# Nanobody mutations against an Actinomycetota ABM domain-containing protein

Target sequence: MLVVTRFVVEDPAGFPERAHAALGALAACPGYLRGSLGRAYDDPAHWTILTEWASVGAYRRALSNFDVKMHATPLLAQSLDEPSAFEELAVVAPGGELTVTASDRA

Starting nanobody (VHH): EVQLVESGGGLVQAGGSLRLSCAASGFTVSDYDTGWYRQAPGKQRVVVASIDYDGTISYPDSVKGRFTISRDNAKNTVYLQMNSLKPEDTAVYYCAKQKKPFEFKLHWGQGTQVTVSS

Predicted complex (target, then binder):
């Protein structure tokens, strides 16, 4: 499962530290796989936090986790108002074959 | 239309108590994570009480034992009882609801000012 949040940050002072704290709280949750903080090459005001989860259920429980509410939600709630949570329908590893998963959203 | 309307804020002396109310409309309070946040001037909004869709209640250590969240499902209302108030509790208090099941975004009330004088 894929989660992508995007931000427009006009004053980046303190933003990386808040993002590190948010990722730390998320990473402590069961079912967290990996996450990244990124900044756009061509627009330095634009940032992204990308996380990967073992299941939608794991992600849903992470949203309700109190350490996440304390340390991640204040930042992540400031993201752009757009869909952020996606099922993973196709995956290809380097040099590997395509793995396709049917959508459970019918 | 989703609405959250906070009330019960005001000026209180240190050691005093206040009870905040959040009247909800356009959704059922027991179907969503809801809670209370506060924002002091120049600071970010921080959670001070949470009640999850499954009824689990949580508080940060800074207010644990002093603040109590509750809800009345018949009135579709969430409450925050604040006891032993301190000047550092001075903030705008917001009721919030998870906007959508799979997103961090919150639906916010307009806020109610709480001022604790020494």
């Amino acid at each position: 499962m894929l989660v992508v949040t995007r931000f427009v940050v006009e004053d980046p002072a303190g933003f990386p530290e808040r993002a590190h704290a948010a990722l730390g709280a998320l990473a402590a949750c069961p079912g967290y796989l990996r996450g990244s903080l990124g900044r756009a090459y061509d627009d330095p005001a634009h940032w992204t936090i990308l996380t990967e989860w073992a299941s939608v259920g794991a992600y849903r429980r992470a949203l309700s986790n109190f350490d996440v509410k304390m340390h991640a939600t204040p930042l992540l709630a400031q993201s752009l108002d757009e869909p952020s949570a996606f099922e993973e329908l196709a995956v290809v590893a380097p040099g590997g074959e395509l793995t396709v998963t049917a959508s459970d959203r019918a | 239309e989703v609405q959250l309307v906070e009330s019960g804020g005001g000026l209180v002396q240190a050691g005093g108590s206040l009870r905040l109310s959040c009247a909800a409309s356009g959704f059922t309070v027991s179907d969503y994570d809801t809670g209370w946040y506060r924002q002091a001037p120049g600071k970010q909004r921080v959670v001070v009480a949470s009640i999850d869709y499954d009824g689990t209640i949580s508080y940060p250590d800074s207010v644990k034992g002093r603040f109590t969240i509750s809800r009345d499902n018949a009135k579709n209302t969430v409450y925050l009882q604040m006891n032993s108030l301190k000047p550092e509790d001075t903030a705008v208090y917001y009721c919030a609801k998870q906007k959508k099941p799979f997103e961090f975004k919150l639906h916010w009330g307009q806020g109610t000012q709480v001022t604790v004088s020494s």

The site was mostly helical. The binder's CDR3 lay against a hydrophobic patch formed by target Leu26, Tyr59, Leu63 and Leu76, while its CDR2 and framework covered target Phe66. Target Arg60, Lys69 and Asp81 supplied charged contacts. Numbering is sequential along each chain, not by an antibody scheme.

All structures and binding changes here were computed, not measured in the lab. Each design was built on the best so far, called the baseline.

## Ser58 to Tyr

Ser58, in the binder's CDR2, rested against target Phe66. The prediction was that Tyr greatly weakened the interface, so Ser stayed. No reliable bound arrangement emerged, leaving no contacts to inspect, but there may have been too little room for a second ring.

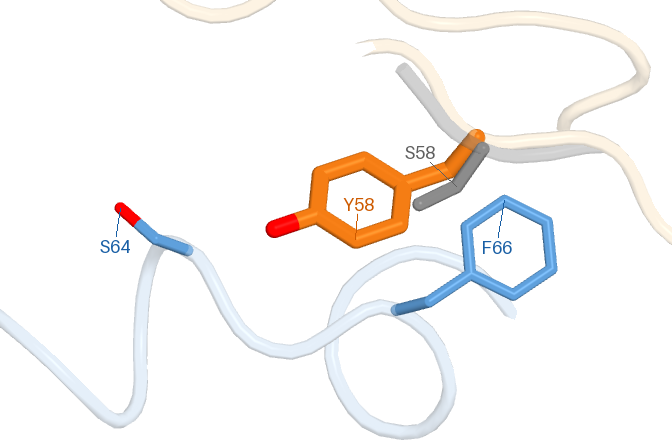
Binder Ser58 to Tyr near target Ser64 and Phe66, with the old side chain gray, the new one orange and target residues blue. Throughout, dashed lines are the polar contacts of just the one model drawn; the discussion ignores those that don't recur across predictions.

## Phe102 to Val and Glu103 to Thr

In the binder's CDR3, Phe102 touched target Val56 and Arg60 and made a backbone hydrogen bond to target Tyr59. Glu103 only grazed the surface, including target Glu82. The computed effect was favorable for binding, and the pair entered the baseline.

Val102 met target Tyr59 and Ala85, Thr103 made little contact, and binder Asp52 lost its salt bridge to target Lys69. Removing a negative charge near target Glu82 may have helped, but this design could not separate the mutations.

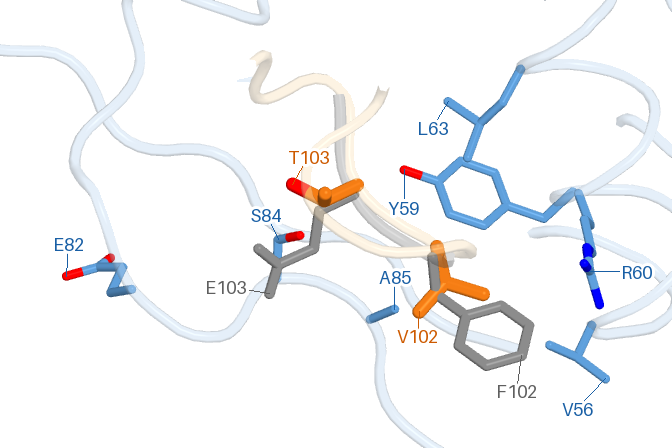
Binder Phe102 to Val and Glu103 to Thr, with target residues including Val56, Tyr59, Arg60, Glu82 and Ala85.

## Ser50 to Arg

Binder Ser50, in CDR2, sat against target Phe66. Predicted binding deteriorated sharply with Arg, and Ser was kept. The binder could not be placed with confidence. A long cationic side chain plausibly crowded target Phe66 or repelled target Lys69.

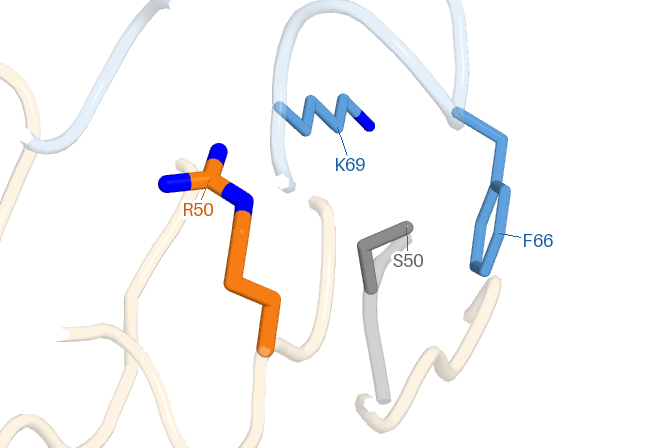
Binder Ser50 to Arg beside target Phe66 and Lys69.

## Phe104 to His

Binder Phe104, in CDR3, nestled among target Leu26, Tyr59, Leu63, Thr73 and Leu76. With His, modelled binding dropped, and the baseline stood.

His104 touched target Thr5 and Leu76 and hydrogen-bonded to target Ser79 and the Leu76 backbone. Those bonds apparently did not repay the lost hydrophobic packing, perhaps because a polar ring must shed water to form them.

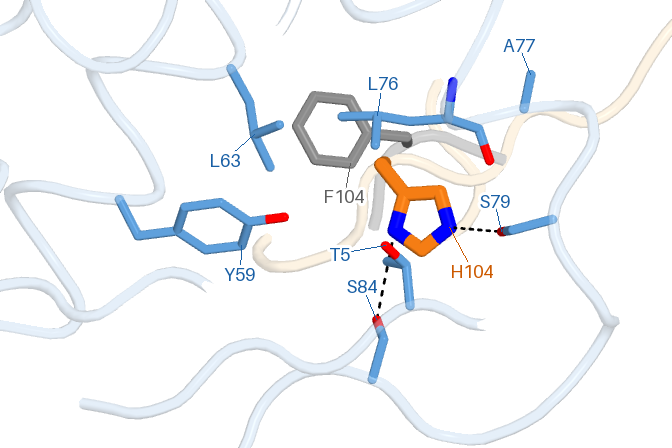
Binder Phe104 to His among target residues including Thr5, Tyr59, Leu63, Leu76 and Ser79.

## Tyr53 to Glu

Tyr53, in the binder's CDR2, leaned on target Arg60. The Glu variant was predicted to be the weaker binder and was set aside.

Despite its complementary charge, Glu53 found no stable partner, and binder Asp33 and Ser50 lost packing too. A short acid probably could not replace the broad surface that Tyr offered the arginine.

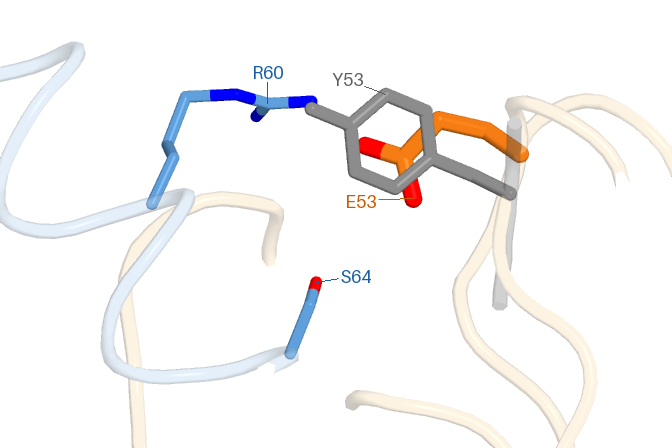
Binder Tyr53 to Glu near target Arg60 and Ser64.

## Gln98 to Ile

In this baseline, binder Gln98 in CDR3 only brushed target Leu63. Carrying Ile, the nanobody was expected to bind worse, so Gln remained.

Ile98 packed against that leucine, but binder Asp33 lost its packing on target Lys69. A branched hydrophobic residue may have disturbed the polar contacts nearby.

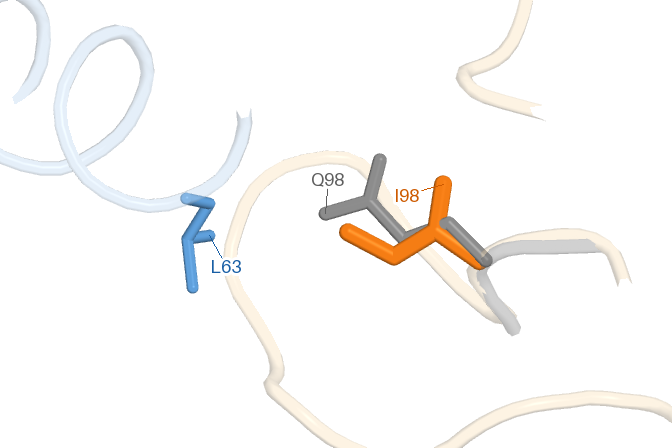
Binder Gln98 to Ile beside target Leu63.

## Phe104 to Leu

The ring of binder Phe104 spanned the hydrophobic patch and reached target Thr73. According to the prediction, Leu weakened the interface, and it was not adopted.

Leu104 held on to only target Leu63 and Leu76. Taken with the His result, this suggested that the patch needed a side chain both large and nonpolar.

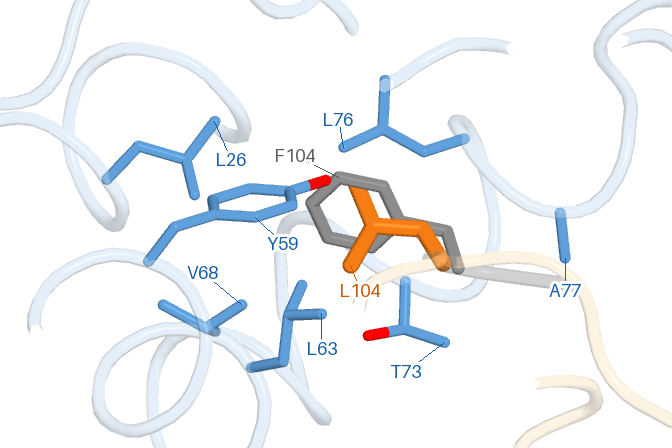
Binder Phe104 to Leu among target residues including Leu26, Tyr59, Leu63, Thr73 and Leu76.

## Pro101 to Arg

Binder Pro101, in CDR3, lay against target Arg60. The mutation's modelled effect on binding was favorable, and Arg101 joined the baseline.

Arg101 merely skimmed target Arg60 and Leu63, while binder Lys105 gained packing on target Asp81. The contacts did not really explain the gain, though removing proline may have let the loop settle differently.

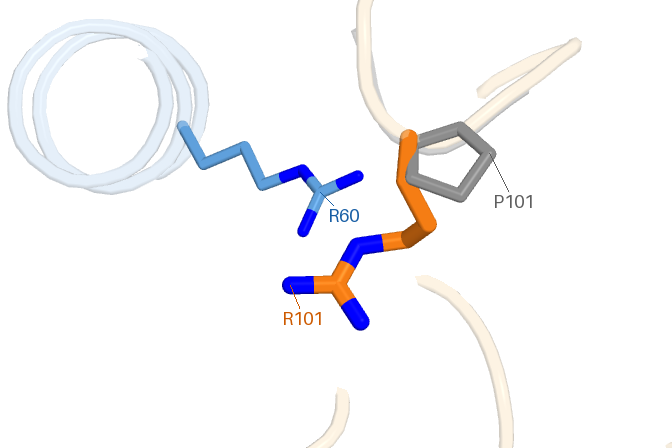
Binder Pro101 to Arg next to target Arg60.

## Tyr59 to Asp

The binder's own Tyr59, in CDR2, made only glancing contact with target Phe66. Computed binding deteriorated with Asp, so Tyr was retained.

Asp59 was just as peripheral. Binder Ser50 gained contact with target Lys69, and binder Gln44 lost a hydrogen bond to target Arg18, so the cost may have been indirect.

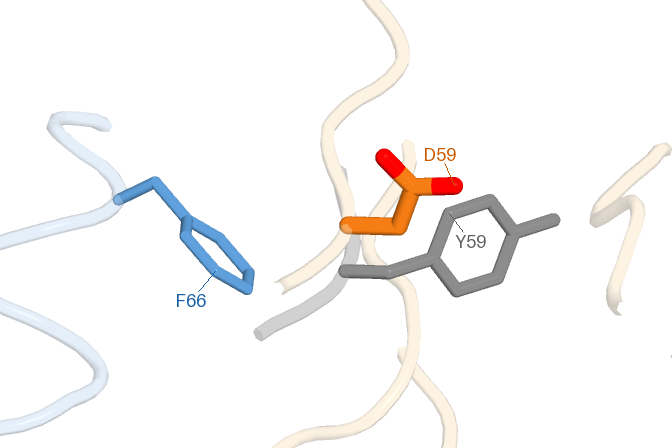
Binder Tyr59 to Asp near target Phe66.

## Val102 to Phe

Binder Val102 was now touching target Arg60 and Ala85. With Phe restored, predicted binding rose, and this became the baseline.

Phe102 packed against target Val56 and Arg60 and regained the backbone hydrogen bond to target Tyr59, while binder Phe104 reached target Val68. The ring probably filled this spot better. That pointed to Thr103 as the source of the earlier paired gain, although Arg101 had since changed the loop.

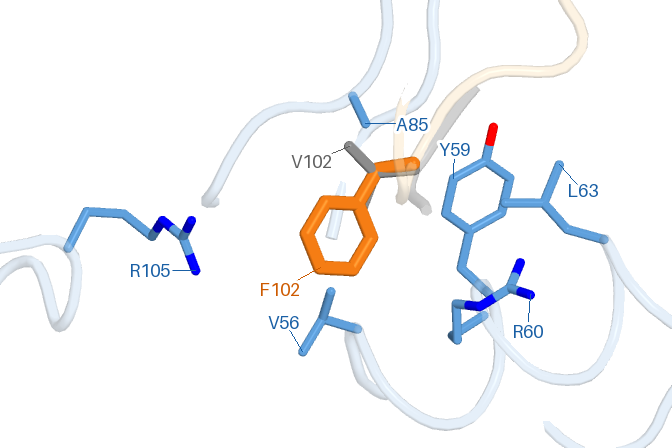
Binder Val102 to Phe, with target residues including Val56, Tyr59, Arg60 and Ala85.

## Gln98 to Trp

Binder Gln98 now hydrogen-bonded to target Arg60. Against the baseline, the Trp variant was modelled as the weaker binder and was dropped.

Trp98 lay against target Lys69 and Thr73, and the binder's framework gained contacts, but the bond to Arg60 was gone. As with Ile, extra packing seemed a poor trade for a flexible polar side chain.

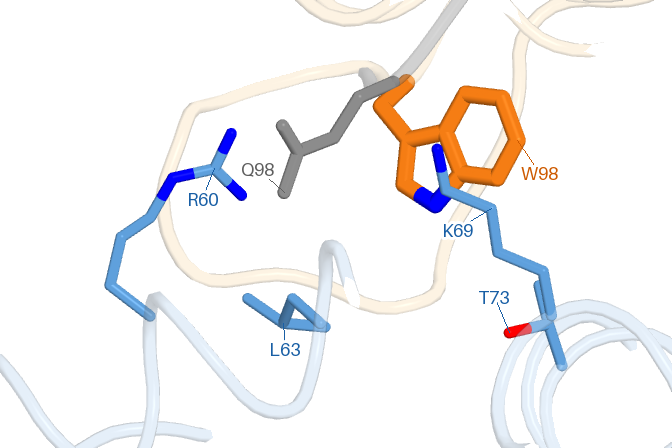
Binder Gln98 to Trp among target Arg60, Leu63, Lys69 and Thr73.

## Asp33 to Gly and Phe102 to Trp

Binder Asp33, in CDR1, formed salt bridges with target Arg60 and Lys69 and a hydrogen bond to target Ser64. Binder Phe102 rested on target Val56 and Arg60. With both mutations, the nanobody was predicted to bind far worse, and neither was kept.

Trp102 preserved the contacts of Phe, whereas Gly33 had no lasting ones. Binder Gln98 also lost its hydrogen bond. Removing the acid was the likelier cause, though the bulk of Trp could have contributed.

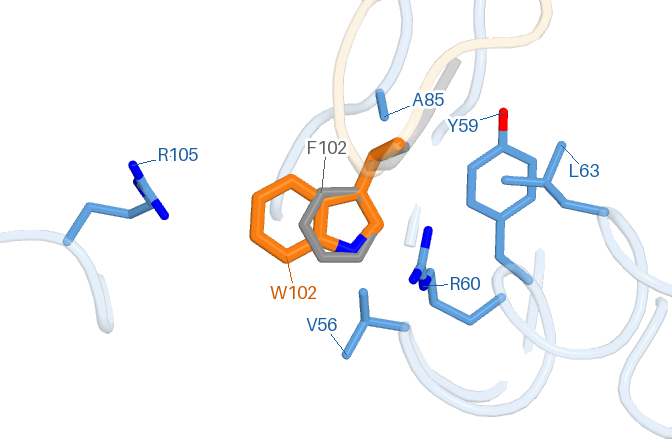
Binder Phe102 to Trp, with target residues including Val56, Tyr59 and Arg60.

## Tyr59 to Trp and Phe104 to Tyr

Binder Tyr59 grazed target Phe66, while binder Phe104 filled the hydrophobic patch. The pair greatly weakened the modelled interface, leaving the baseline unchanged.

Trp59 stayed marginal. Tyr104 kept much of the patch and reached target Thr5 but lost target Val68 and Thr73, and binder Asp33 lost its bridge to target Arg60. Burying a hydroxyl may have been costly, but neither mutation was tested alone.

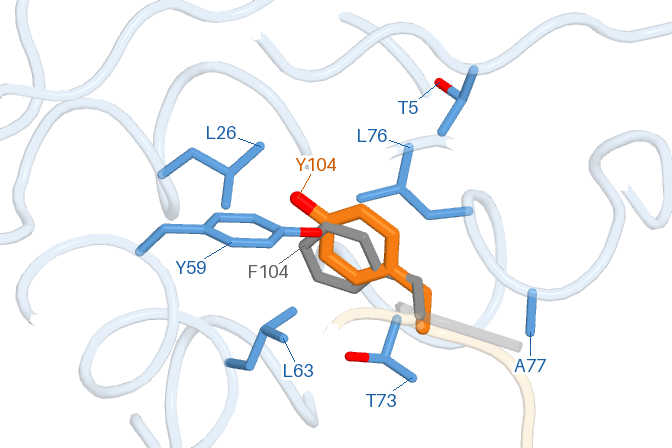
Binder Phe104 to Tyr among target residues including Thr5, Leu26, Tyr59, Leu63 and Leu76.

## Asp52 to Thr and Ser58 to Gly

In the binder's CDR2, Asp52 scarcely reached target Ser64 and Lys69, and Ser58 contacted target Phe66. The predicted effect was favorable, and both mutations were carried forward.

Thr52 packed against target Ser64, while Gly58 hardly met Phe66. Replacing an underused charge could have helped, as could leaving more room for the target ring. Their shares were unresolved.

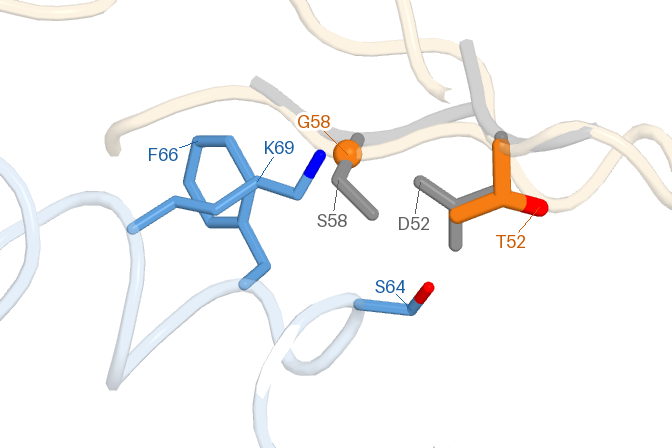
Binder Asp52 to Thr and Ser58 to Gly near target Ser64, Phe66 and Lys69.

## Tyr53 to Arg

Binder Tyr53 still lay against target Arg60. Computed binding remained comparable with Arg, so the baseline kept Tyr.

Arg53 put a positive charge near the target arginine. Binder Asp33 and Thr52 lost packing on target Ser64, while binder Gln44 gained some on target Arg18. Since Glu had fared worse, size may have mattered more here than charge.

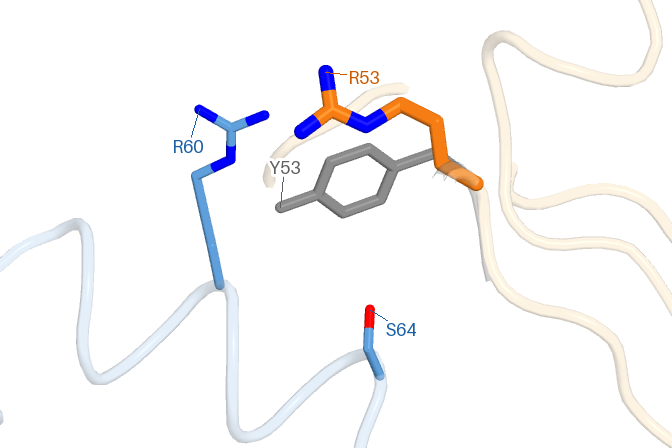
Binder Tyr53 to Arg near target Arg60 and Ser64.

## Asp33 to Glu

Binder Asp33 linked target Arg60, Ser64 and Lys69. Carrying Glu, the nanobody was expected to bind worse than the baseline, and Asp stayed.

Glu33 still engaged Ser64 and Lys69 but lost the bridge to Arg60, and binder Thr52 slipped off Ser64. The extra methylene probably moved the charge out of position.

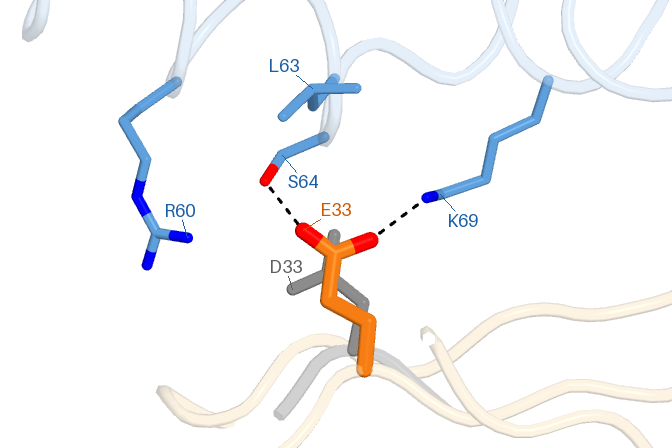
Binder Asp33 to Glu among target Arg60, Leu63, Ser64 and Lys69.

## The best design and what the predictions favored

The best design carried Asp52 to Thr, Ser58 to Gly, Pro101 to Arg and Glu103 to Thr. It was predicted to bind far better than the start, with a confidently modelled interface.

Its sequence: EVQLVESGGGLVQAGGSLRLSCAASGFTVSDYDTGWYRQAPGKQRVVVASITYDGTIGYPDSVKGRFTISRDNAKNTVYLQMNSLKPEDTAVYYCAKQKKRFTFKLHWGQGTQVTVSS

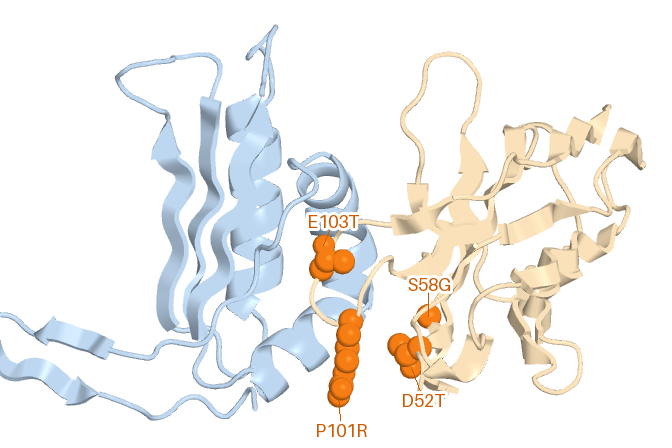
The whole final complex, with the target pale blue, the binder pale orange and side chains that differ from the start as orange spheres.

The predictions favored two aromatic anchors in the binder's CDR3: Phe104 in the hydrophobic patch and Phe102 against target Val56 and Arg60. In CDR1 they favored a short acid, Asp33, between target Arg60 and Lys69. Around target Phe66, they preferred small residues at binder positions 50 and 58. Binder Val47 and Pro60 also covered that ring, and binder Lys99, Lys105 and Leu106 engaged the target stretch from Thr73 to Asp81, though none of these was varied.

Elsewhere on the binder, the predictions favored polar Gln98, Arg over Pro at 101, and Tyr or Arg at 53. Thr52, Gly58 and Thr103 had support only from paired mutations. The changes to avoid were bulk at 50 or 58, a smaller or more polar residue at 104, hydrophobic residues at 98, acids at 53 or 59, and a longer acid at 33.